Substitutions in an antibody Fv designed against an XRE-family helix-turn-helix domain

The target is a DNA-binding transcriptional regulator (XRE-family HTH domain) from Coprobacillaceae.

Target sequence, whose residues appear without a prefix: MYNNFNLRIGQYLKNARKKNGLTQEELGKMIGKSKAWYVDIERGKNNLYFSDAKSLCEALNIDINELAKYAGGNDFHPKK

Starting Fv, with heavy (H:) and light (L:) chains each numbered sequentially: VH: QVQLQQSGPGLVKPSQTLSLTCAISGDSISTIRAFWNWIRQSPSRGLEWLGRIFYSSRWLNDYALSVKSRITINPDTSKNQFSLQLNSVTPEDTAVYYCARRRWVNGKLSVIWGQGTLVTVSS VL: DIQMTQSPSSLSASVGDRVTITCRASQTVDYYLAWYQQKPGKAPKLLIYAATSLQSGVPSRFSGSGSGTDFTLTISSLQPEDFATYYCQQWYSLITFGQGTKVEIK

Predicted starting complex, target first:
Amino acid sequence: MYNNFNLRIGQYLKNARKKNGLTQEELGKMIGKSKAWYVDIERGKNNLYFSDAKSLCEALNIDINELAKYAGGNDFHPKK
Amino acid sequence: QVQLQQSGPGLVKPSQTLSLTCAISGDSISTIRAFWNWIRQSPSRGLEWLGRIFYSSRWLNDYALSVKSRITINPDTSKNQFSLQLNSVTPEDTAVYYCARRRWVNGKLSVIWGQGTLVTVSS
Amino acid sequence: DIQMTQSPSSLSASVGDRVTITCRASQTVDYYLAWYQQKPGKAPKLLIYAATSLQSGVPSRFSGSGSGTDFTLTISSLQPEDFATYYCQQWYSLITFGQGTKVEIK
């Protein structure tokens, strides 16, 4: 369930969400998902389907290609 | 320069519907990550958030629990404005009503307010 | 919903005094907390967002601290133009304001 790719996705989304001043509940609502679902994505617990990644990137105004590039990198630092 | 211009009647009879409009200039109501709010203020209650609308693939809303059964906020994209309707008003709904845009830009919060509209609920 | 309680409801202070206003949430609001200043006849003005971040153009004598349930707005040296009512506001779950703190100059 947890893996480095999912952890990096979660960190990237968390940083973008905070830059947008959004709560986890707000962002979940924006893409038609529950708060709990989104919390699990940020924690790296669950795989992120491409359709959900697209919706999140649109809501956060971030580039899905940059998210994917970050998730595949080796420089992940999961400190808060 | 973004400005919010309010309009609507200043006197409403009890049991009727309070209706106000907020016209937007210098920005689009469909601006991403912008939240369009109604807030009211009275001497007895201070500032009270009523609700908001925002666009994310579709129009979404959030309403304060205290007014949820009586409130509607609607966008009008063709006129670049949004409205407040509050049903079944009583004298306790007498307040100055504000519209406001809340938006994050480059990690900083921006809040822009309308001029305020005093609405008195009285027979 | 989340209730925000400010203390004190009003205070009087002299120019140059350090003024402290507190805001307590009925449950955690994390850092999703803002402070506003309002002068009579005008819309509120944002001073502090995200508990501690000073809004652009706001004098450095204003500062915010706290997280979770307990928050403080401090004016390090009160100026005559700081005559106003101050409100805290959370956006952790919906939006609610504190009842306000009126600051009067002696």
């Amino acid at each position: 369930m947890y893996n480095n790719f999912n952890l990096r996705i979660g960190q990237y989304l968390k940083n973008a969400r905070k830059k947008n001043g959004l709560t986890q509940e707000e962002l979940g609502k924006m893409i038609g998902k529950s708060k709990a679902w989104y919390v699990d994505i940020e924690r790296g617990k669950n795989n992120l389907y491409f359709s959900d990644a697209k919706s999140l990137c649109e809501a956060l105004n971030i580039d899905i290609n940059e998210l994917a590039k970050y998730a595949g990198g080796n420089d992940f630092h999961p400190k808060k | 320069q973004v400005q919010l211009q309010q309009s609507g009647p200043g006197l409403v009879k009890p049991s009727q519907t309070l209706s106000l409009t907020c016209a937007i200039s210098g920005d689009s109501i469909s601006t991403i990550r912008a939240f369009w709010n109604w807030i009211r203020q009275s001497p007895s209650r201070g500032l009270e958030w009523l609700g908001r609308i925002f666009y994310s693939s579709r129009w979404l809303n959030d309403y304060a629990l205290s007014v949820k059964s009586r409130i509607t906020i609607n966008p009008d994209t063709s006129k670049n404005q949004f409205s407040l309707q509050l049903n079944s008003v009583t004298p306790e709904d007498t307040a100055v009503y504000y519209c406001a845009r809340r938006r994050w830009v480059n990690g900083k919060l921006s809040v822009i307010w309308g001029q305020g509209t005093l609405v008195t609920v009285s027979s | 919903d989340i209730q925000m309680t400010q203390s004190p409801s009003s205070l009087s202070a002299s120019v140059g005094d350090r003024v402290t206003i507190t805001c307590r949430a009925s449950q955690t609001v994390d850092y999703y907390l803002a402070w506003y200043q309002q002068k009579p006849g005008k819309a509120p003005k944002l001073l502090i967002y995200a508990a501690t971040s000073l809004q652009s153009g706001v004098p450095s004598r204003f500062s915010g601290s706290g997280s979770g349930t307990d928050f403080t707005l401090t004016i390090s040296s009160l100026q005559p133009e700081d005559f106003a009512t101050y409100y805290c506001q959370q956006w952790y779950s919906l939006i609610t304001f504190g009842q306000g703190t009126k600051v009067e100059i002696k």

Nothing here is measured, as all structures and outcomes are computational predictions.

1. With L:tryptophan 91 changed to glutamine, the Fv is predicted to bind about as well as before. In the starting design, this CDR-L3 tryptophan donates a hydrogen bond to the backbone of Gly21, whereas glutamine only grazes Gly21, Thr23 and Glu26. A new hydrogen bond between the backbones of H:Gly107 and Lys19 may offset the loss. The starting design remains the incumbent, the best design so far and the parent of the next variant.

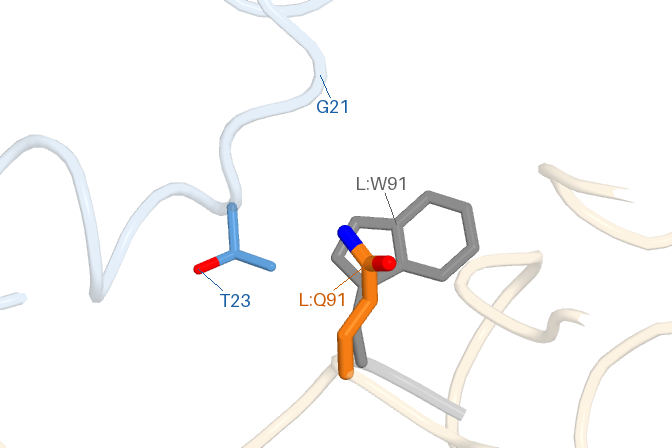
L:tryptophan 91 to glutamine near Gly21 and Thr23, with the old side chain in gray, the new one in orange and target residues in blue. Throughout, dashed lines are the polar contacts of just the one model drawn; the discussion ignores those that don't recur across predictions.

2. Changing H:tryptophan 104 to tyrosine leaves the modelled hold on the target tighter than the incumbent's. Both rings lie against Asn20 and Gly21, where a target helix gives way to a loop, so the contacts of this CDR-H3 residue do not themselves explain the gain. Elsewhere, H:Arg52 packs against Glu26, H:Asp62 packs against Lys29, and H:Arg58 replaces H:Ser56 in hydrogen bonding to the Met30 backbone. The smaller ring may let the heavy chain settle more favorably. This variant becomes the incumbent.

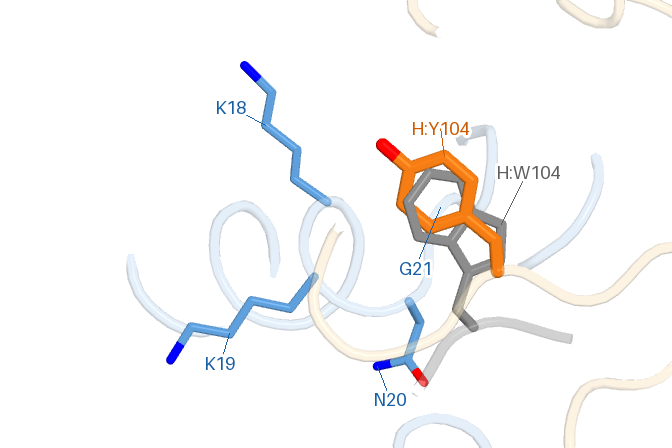
H:tryptophan 104 to tyrosine beside target residues Lys18, Lys19, Asn20 and Gly21.

3. When H:serine 56 to leucine is included, the Fv is expected to underperform the incumbent by a wide margin. The small CDR-H2 serine rests against Met30, but with leucine the complex has no reliable predicted arrangement, so new contacts cannot be assigned. One plausible reading is that there is too little room for a bulky, branched side chain. Serine is retained.

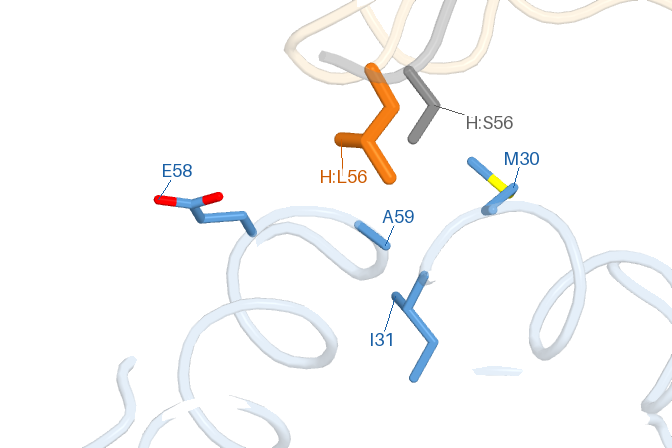
H:serine 56 to leucine, shown with Met30, Ile31, Glu58 and Ala59 of the target.

4. Grafting L:tyrosine 31 to aspartate onto the incumbent greatly improves its predicted grip. The CDR-L1 tyrosine merely leans on Lys18, whereas aspartate forms a salt bridge with it. Giving this helical lysine an oppositely charged partner probably accounts for much of the gain. In addition, H:Phe35 reaches Glu26 and H:Ser56 recovers its hydrogen bond to the Met30 backbone, although L:Ser93 loses one to Glu25. The substitution is carried forward.

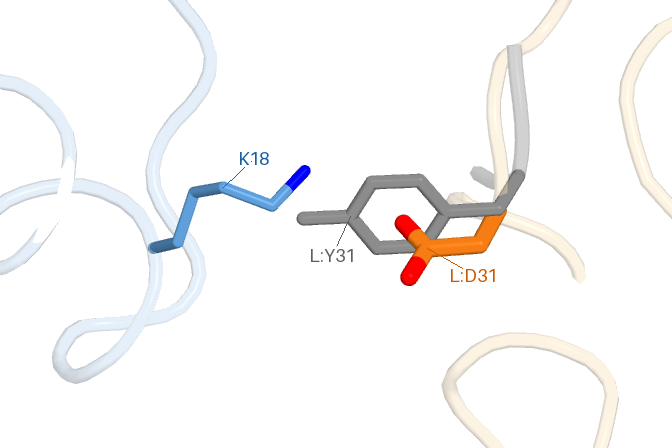
L:tyrosine 31 to aspartate next to the target's Lys18.

5. With H:isoleucine 32 changed to alanine and L:tyrosine 92 to aspartate, the Fv ends up binding better in the prediction. Neither residue at H:32, in CDR-H1, has a stable target contact. In CDR-L3, L:Asp92 brushes Thr23 and Lys35 as the tyrosine does, and also approaches Glu25. The clearer gains are indirect: H:Arg33 meets Leu22, H:Phe35 meets Met30, and L:Ser93 regains its hydrogen bond to Glu25. The loops may be better seated, but neither substitution can be credited alone. Both enter the incumbent.

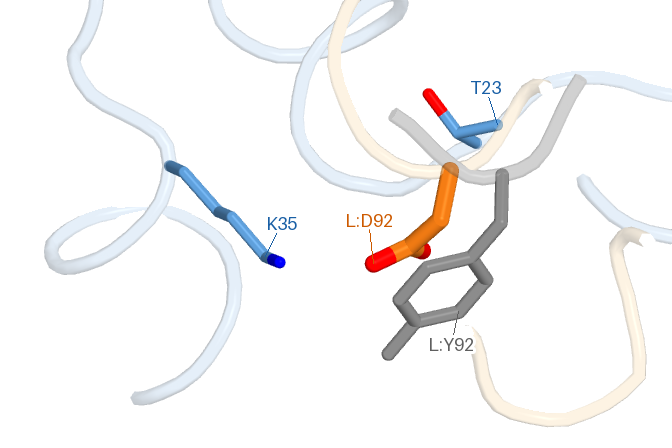
L:tyrosine 92 to aspartate, with target residues Thr23 and Lys35.

6. Combining H:arginine 33 to lysine with H:tyrosine 104 to phenylalanine leaves the computed hold looser. In CDR-H1, lysine preserves the arginine's hydrogen bonds to Asn20 and the Ala59 backbone but no longer reaches Leu22, while phenylalanine keeps Gly21 and releases Asn20. The salt bridge from L:Asp31 to Lys18 also disappears, as do the contacts of H:Phe35 with Met30 and H:Arg102 with Gly21. New contacts from H:Leu60 to Met30 and from the L:Leu94 backbone to Glu25 apparently do not compensate. The cost cannot be divided between the substitutions, and neither is kept.

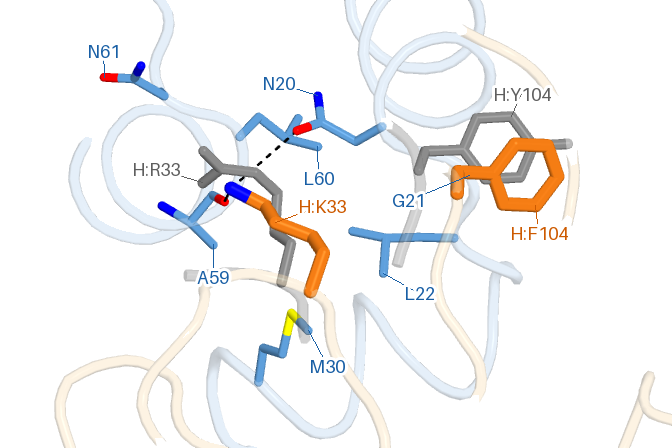
H:arginine 33 to lysine and H:tyrosine 104 to phenylalanine, among target residues including Asn20, Gly21, Leu22 and Ala59.

7. With H:arginine 33 to phenylalanine and H:arginine 102 to serine both included, the Fv is predicted to track the incumbent closely. H:Phe33 gives up the arginine's hydrogen bonds but spreads across Asn20, Leu22, Leu60 and Asn61. In CDR-H3, the short H:Ser102 loses both the hydrogen bond to the Gly21 backbone and the salt bridge to Glu26, while H:Tyr104 and H:Asn106 pick up contacts with Lys19. Added packing may balance the lost polar interactions, or those interactions may contribute little. The incumbent stands.

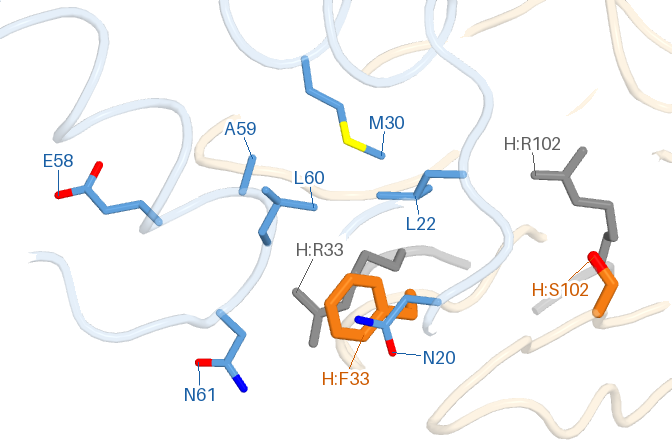
H:arginine 33 to phenylalanine and H:arginine 102 to serine, with target residues including Asn20, Leu22, Leu60 and Asn61.

8. Introducing H:alanine 32 to isoleucine and H:tyrosine 104 to phenylalanine into the incumbent loosens its modelled grip. The restored isoleucine makes no lasting contact with the target. Phenylalanine again touches Gly21 without Asn20, and L:Tyr32 loses its hydrogen bond to the Leu22 backbone. The resemblance to variant 6 casts suspicion on the missing hydroxyl at H:104, although the reversion at H:32 could also contribute. Both substitutions are discarded.

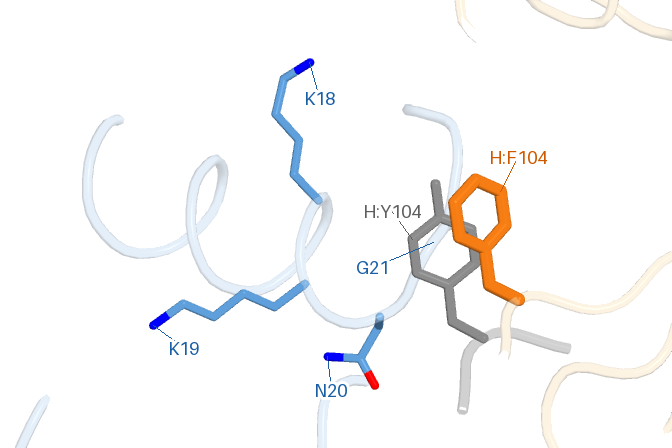
H:tyrosine 104 to phenylalanine alongside the target segment from Lys18 to Gly21.

9. As for L:leucine 94 to lysine, the Fv is predicted to bind far worse. The CDR-L3 leucine has no persistent target contact, and lysine comes only marginally within reach of Glu25, forming no salt bridge despite its complementary charge. Meanwhile, H:Phe35 loses Met30, H:Arg102 loses its hydrogen bond to Gly21, and H:Tyr104 loses Asn20. These heavy-chain losses suggest that the leucine helps to organize the binding surface indirectly. It stays in the incumbent.

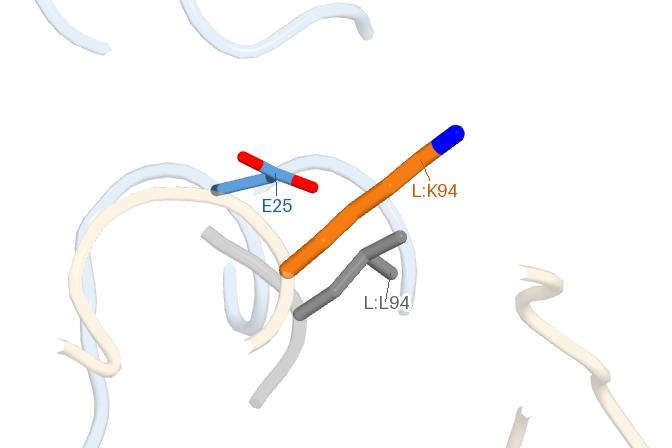
L:leucine 94 to lysine near Glu25 of the target.

10. Pairing H:tyrosine 104 to phenylalanine with H:glycine 107 to glutamate leaves the predicted hold weaker than the incumbent's. Here phenylalanine covers Lys19, Asn20 and Gly21, so separation from Asn20 cannot explain every setback involving this ring. H:Glu107, also in CDR-H3, loses the glycine's faint contact with Lys19, and H:Arg33 withdraws from Leu22. Phenylalanine is the common factor in variants 6, 8 and 10, which suggests a preference for tyrosine, but each has a second substitution and the contacts reveal no specific role for the hydroxyl. The incumbent is unchanged.

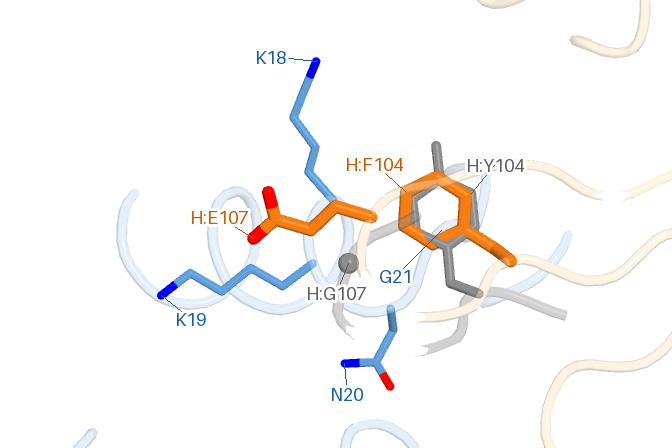
H:tyrosine 104 to phenylalanine and H:glycine 107 to glutamate, with target residues Lys18 to Gly21.

11. When it carries H:arginine 33 to histidine and H:arginine 58 to alanine, the Fv is expected to perform much like the incumbent. Histidine reproduces the hydrogen bonds to Asn20 and the Ala59 backbone, maintains the packing against Asn20 and Leu22, and adds Leu60. In CDR-H2, alanine removes only glancing contacts with Lys29, Met30 and Gly32. Since histidine is usually neutral, a positive charge at H:33 appears unnecessary. Neither substitution is adopted.

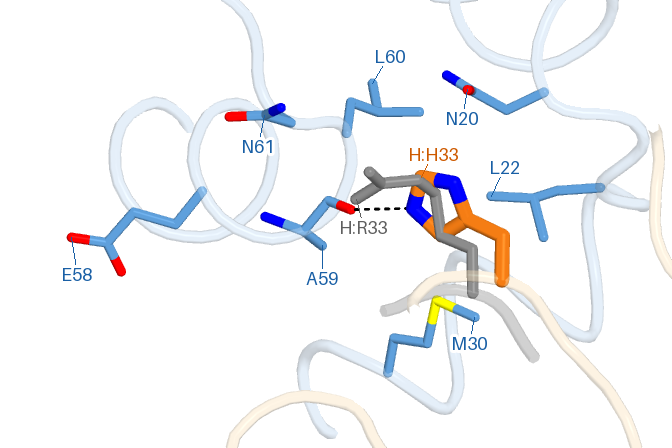
H:arginine 33 to histidine, with target residues including Asn20, Leu22, Ala59 and Leu60.

12. Grafting H:tryptophan 36 to leucine and L:aspartate 92 to phenylalanine onto the incumbent leaves its computed grip essentially unchanged. Position H:36, in CDR-H1, has no regular contact with the target in either form. L:Phe92 skims Thr23, Glu25 and Lys35 just as aspartate does, and L:Tyr32 gains packing against Leu22. This tolerance suggests that the gain in variant 5 does not require a negative charge at L:92, though the paired substitution limits that inference. The incumbent is retained.

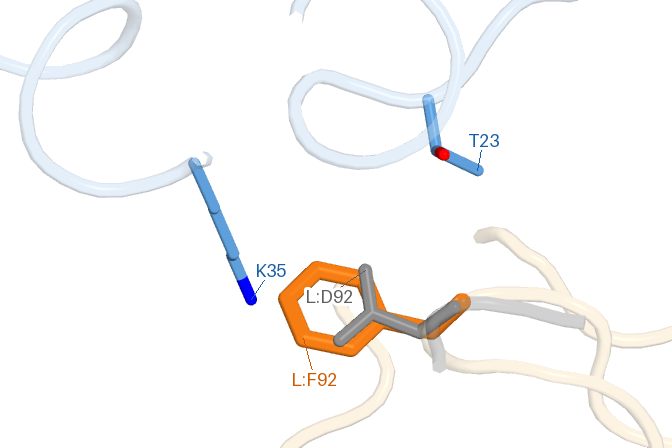
L:aspartate 92 to phenylalanine, shown with the target's Thr23 and Lys35.

13. With H:tyrosine 104 changed to proline, the Fv ends up with poorer predicted binding. Proline still meets Asn20 but loses Gly21. Further away, H:Arg33 and L:Tyr32 lose contacts with Leu22, and L:Ser93 loses its hydrogen bond to Glu25. Proline removes a flat aromatic face and also restricts the backbone, either of which could disturb the fit of CDR-H3. Tyrosine is kept.

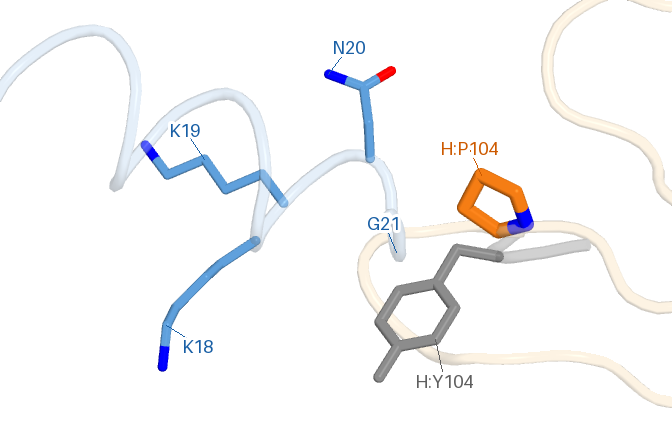
H:tyrosine 104 to proline beside Lys18, Lys19, Asn20 and Gly21 of the target.

14. Changing H:arginine 33 to aspartate leaves the modelled hold much looser. The hydrogen bonds to Asn20 and Ala59 and the packing against Leu22 give way to a tenuous contact with Asn20, and H:Phe35 separates from Met30. Because variants with phenylalanine or histidine here hold their ground, loss of the positive charge is an unlikely explanation on its own. Aspartate is probably too short to cover this patch, and its charge may be unwelcome near Leu22 and the carbonyl of Ala59. The substitution is rejected.

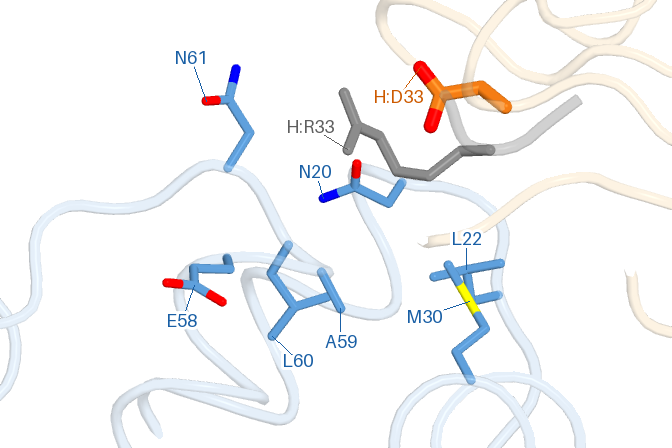
H:arginine 33 to aspartate, among target residues including Asn20, Leu22, Glu58 and Ala59.

15. With L:tryptophan 91 to serine included, predicted binding stays close to that of the incumbent. In this background, tryptophan makes only light contact with Gly21, Thr23 and Glu26, and serine remains near the latter two. L:Tyr32 gains packing against Leu22, while H:Arg102 loses its hydrogen bond to Gly21 and its salt bridge to Glu26. Together with variants 1 and 7, this suggests that neither the large ring nor those arginine contacts are essential. The incumbent stays in place.

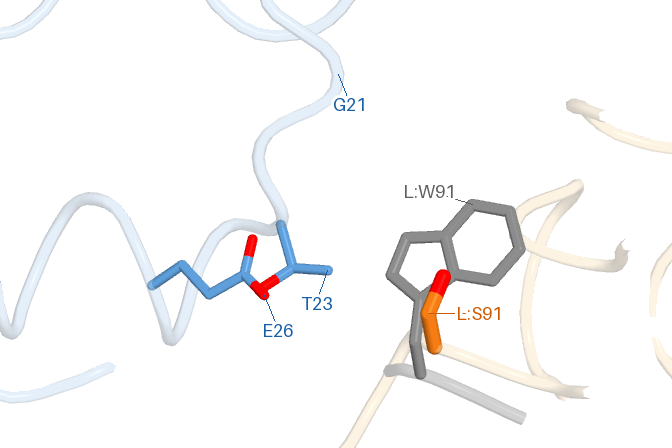
L:tryptophan 91 to serine, with target residues Gly21, Thr23 and Glu26.

16. Introducing H:phenylalanine 35 to proline into the incumbent sharply loosens its predicted grip. This CDR-H1 ring spans Leu22, Glu26 and Met30, the last two lying a turn apart on one helix. The proline variant cannot be placed on the target with confidence, so its contacts are unknown. Loss of hydrophobic packing and distortion of the Fv backbone are both plausible causes. Phenylalanine is retained.

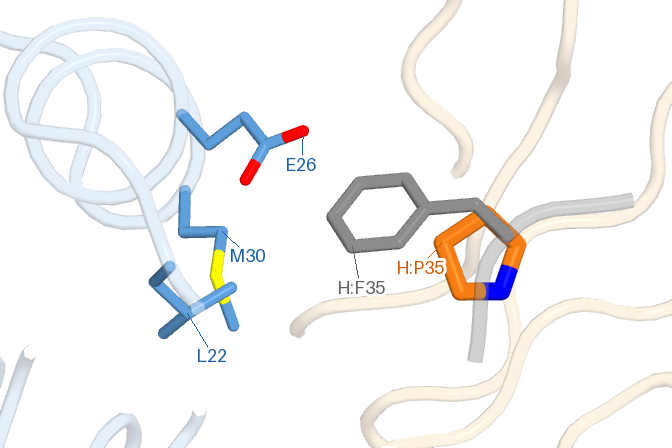
H:phenylalanine 35 to proline, shown with Leu22, Glu26 and Met30 of the target.

The best design overall is variant 5, which has a confidently modelled interface and is predicted to bind far better than the starting Fv. It carries H:isoleucine 32 to alanine, H:tryptophan 104 to tyrosine, L:tyrosine 31 to aspartate and L:tyrosine 92 to aspartate.

Final sequence: VH: QVQLQQSGPGLVKPSQTLSLTCAISGDSISTARAFWNWIRQSPSRGLEWLGRIFYSSRWLNDYALSVKSRITINPDTSKNQFSLQLNSVTPEDTAVYYCARRRYVNGKLSVIWGQGTLVTVSS VL: DIQMTQSPSSLSASVGDRVTITCRASQTVDDYLAWYQQKPGKAPKLLIYAATSLQSGVPSRFSGSGSGTDFTLTISSLQPEDFATYYCQQWDSLITFGQGTKVEIK

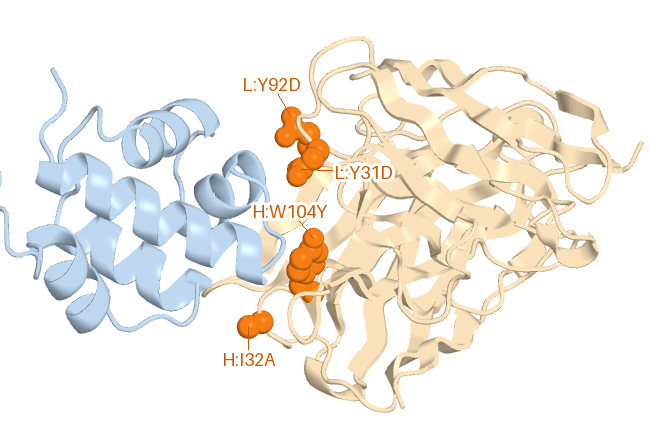
The whole final complex, with the target in pale blue, the Fv in pale orange and side chains that differ from the start as orange spheres.

Against this target, the predictions favor a binder that follows the helix, loop and helix from Arg17 to Met30, combining aromatic packing with well-placed charges. The best-supported choices are aspartate at L:31 to pair with Lys18, tyrosine at H:104 over Asn20 and Gly21, phenylalanine at H:35 across Leu22, Glu26 and Met30, and a small residue such as serine at H:56 beside Met30. Position H:33 appears to need enough bulk to reach both Asn20 and Leu22, as arginine has, and as histidine and phenylalanine have in paired variants. The modelled interface also includes salt bridges from H:Arg52 to Glu26 and H:Asp62 to Lys29, packing by H:Phe54 and H:Leu60 around Lys29, and hydrogen bonds from L:Tyr32 to Arg17 and L:Ser93 to Glu25, although no variant tests these positions directly.

Positions L:91 and L:92 seem permissive, as do H:58 and H:102 in the combinations examined. The predictions disfavor aspartate at H:33, leucine at H:56, lysine at L:94, and proline at H:35 or H:104, and they place tryptophan and probably phenylalanine below tyrosine at H:104. They most clearly reward an added charge where it forms a salt bridge, and mere proximity to an opposite charge is no assurance of a gain.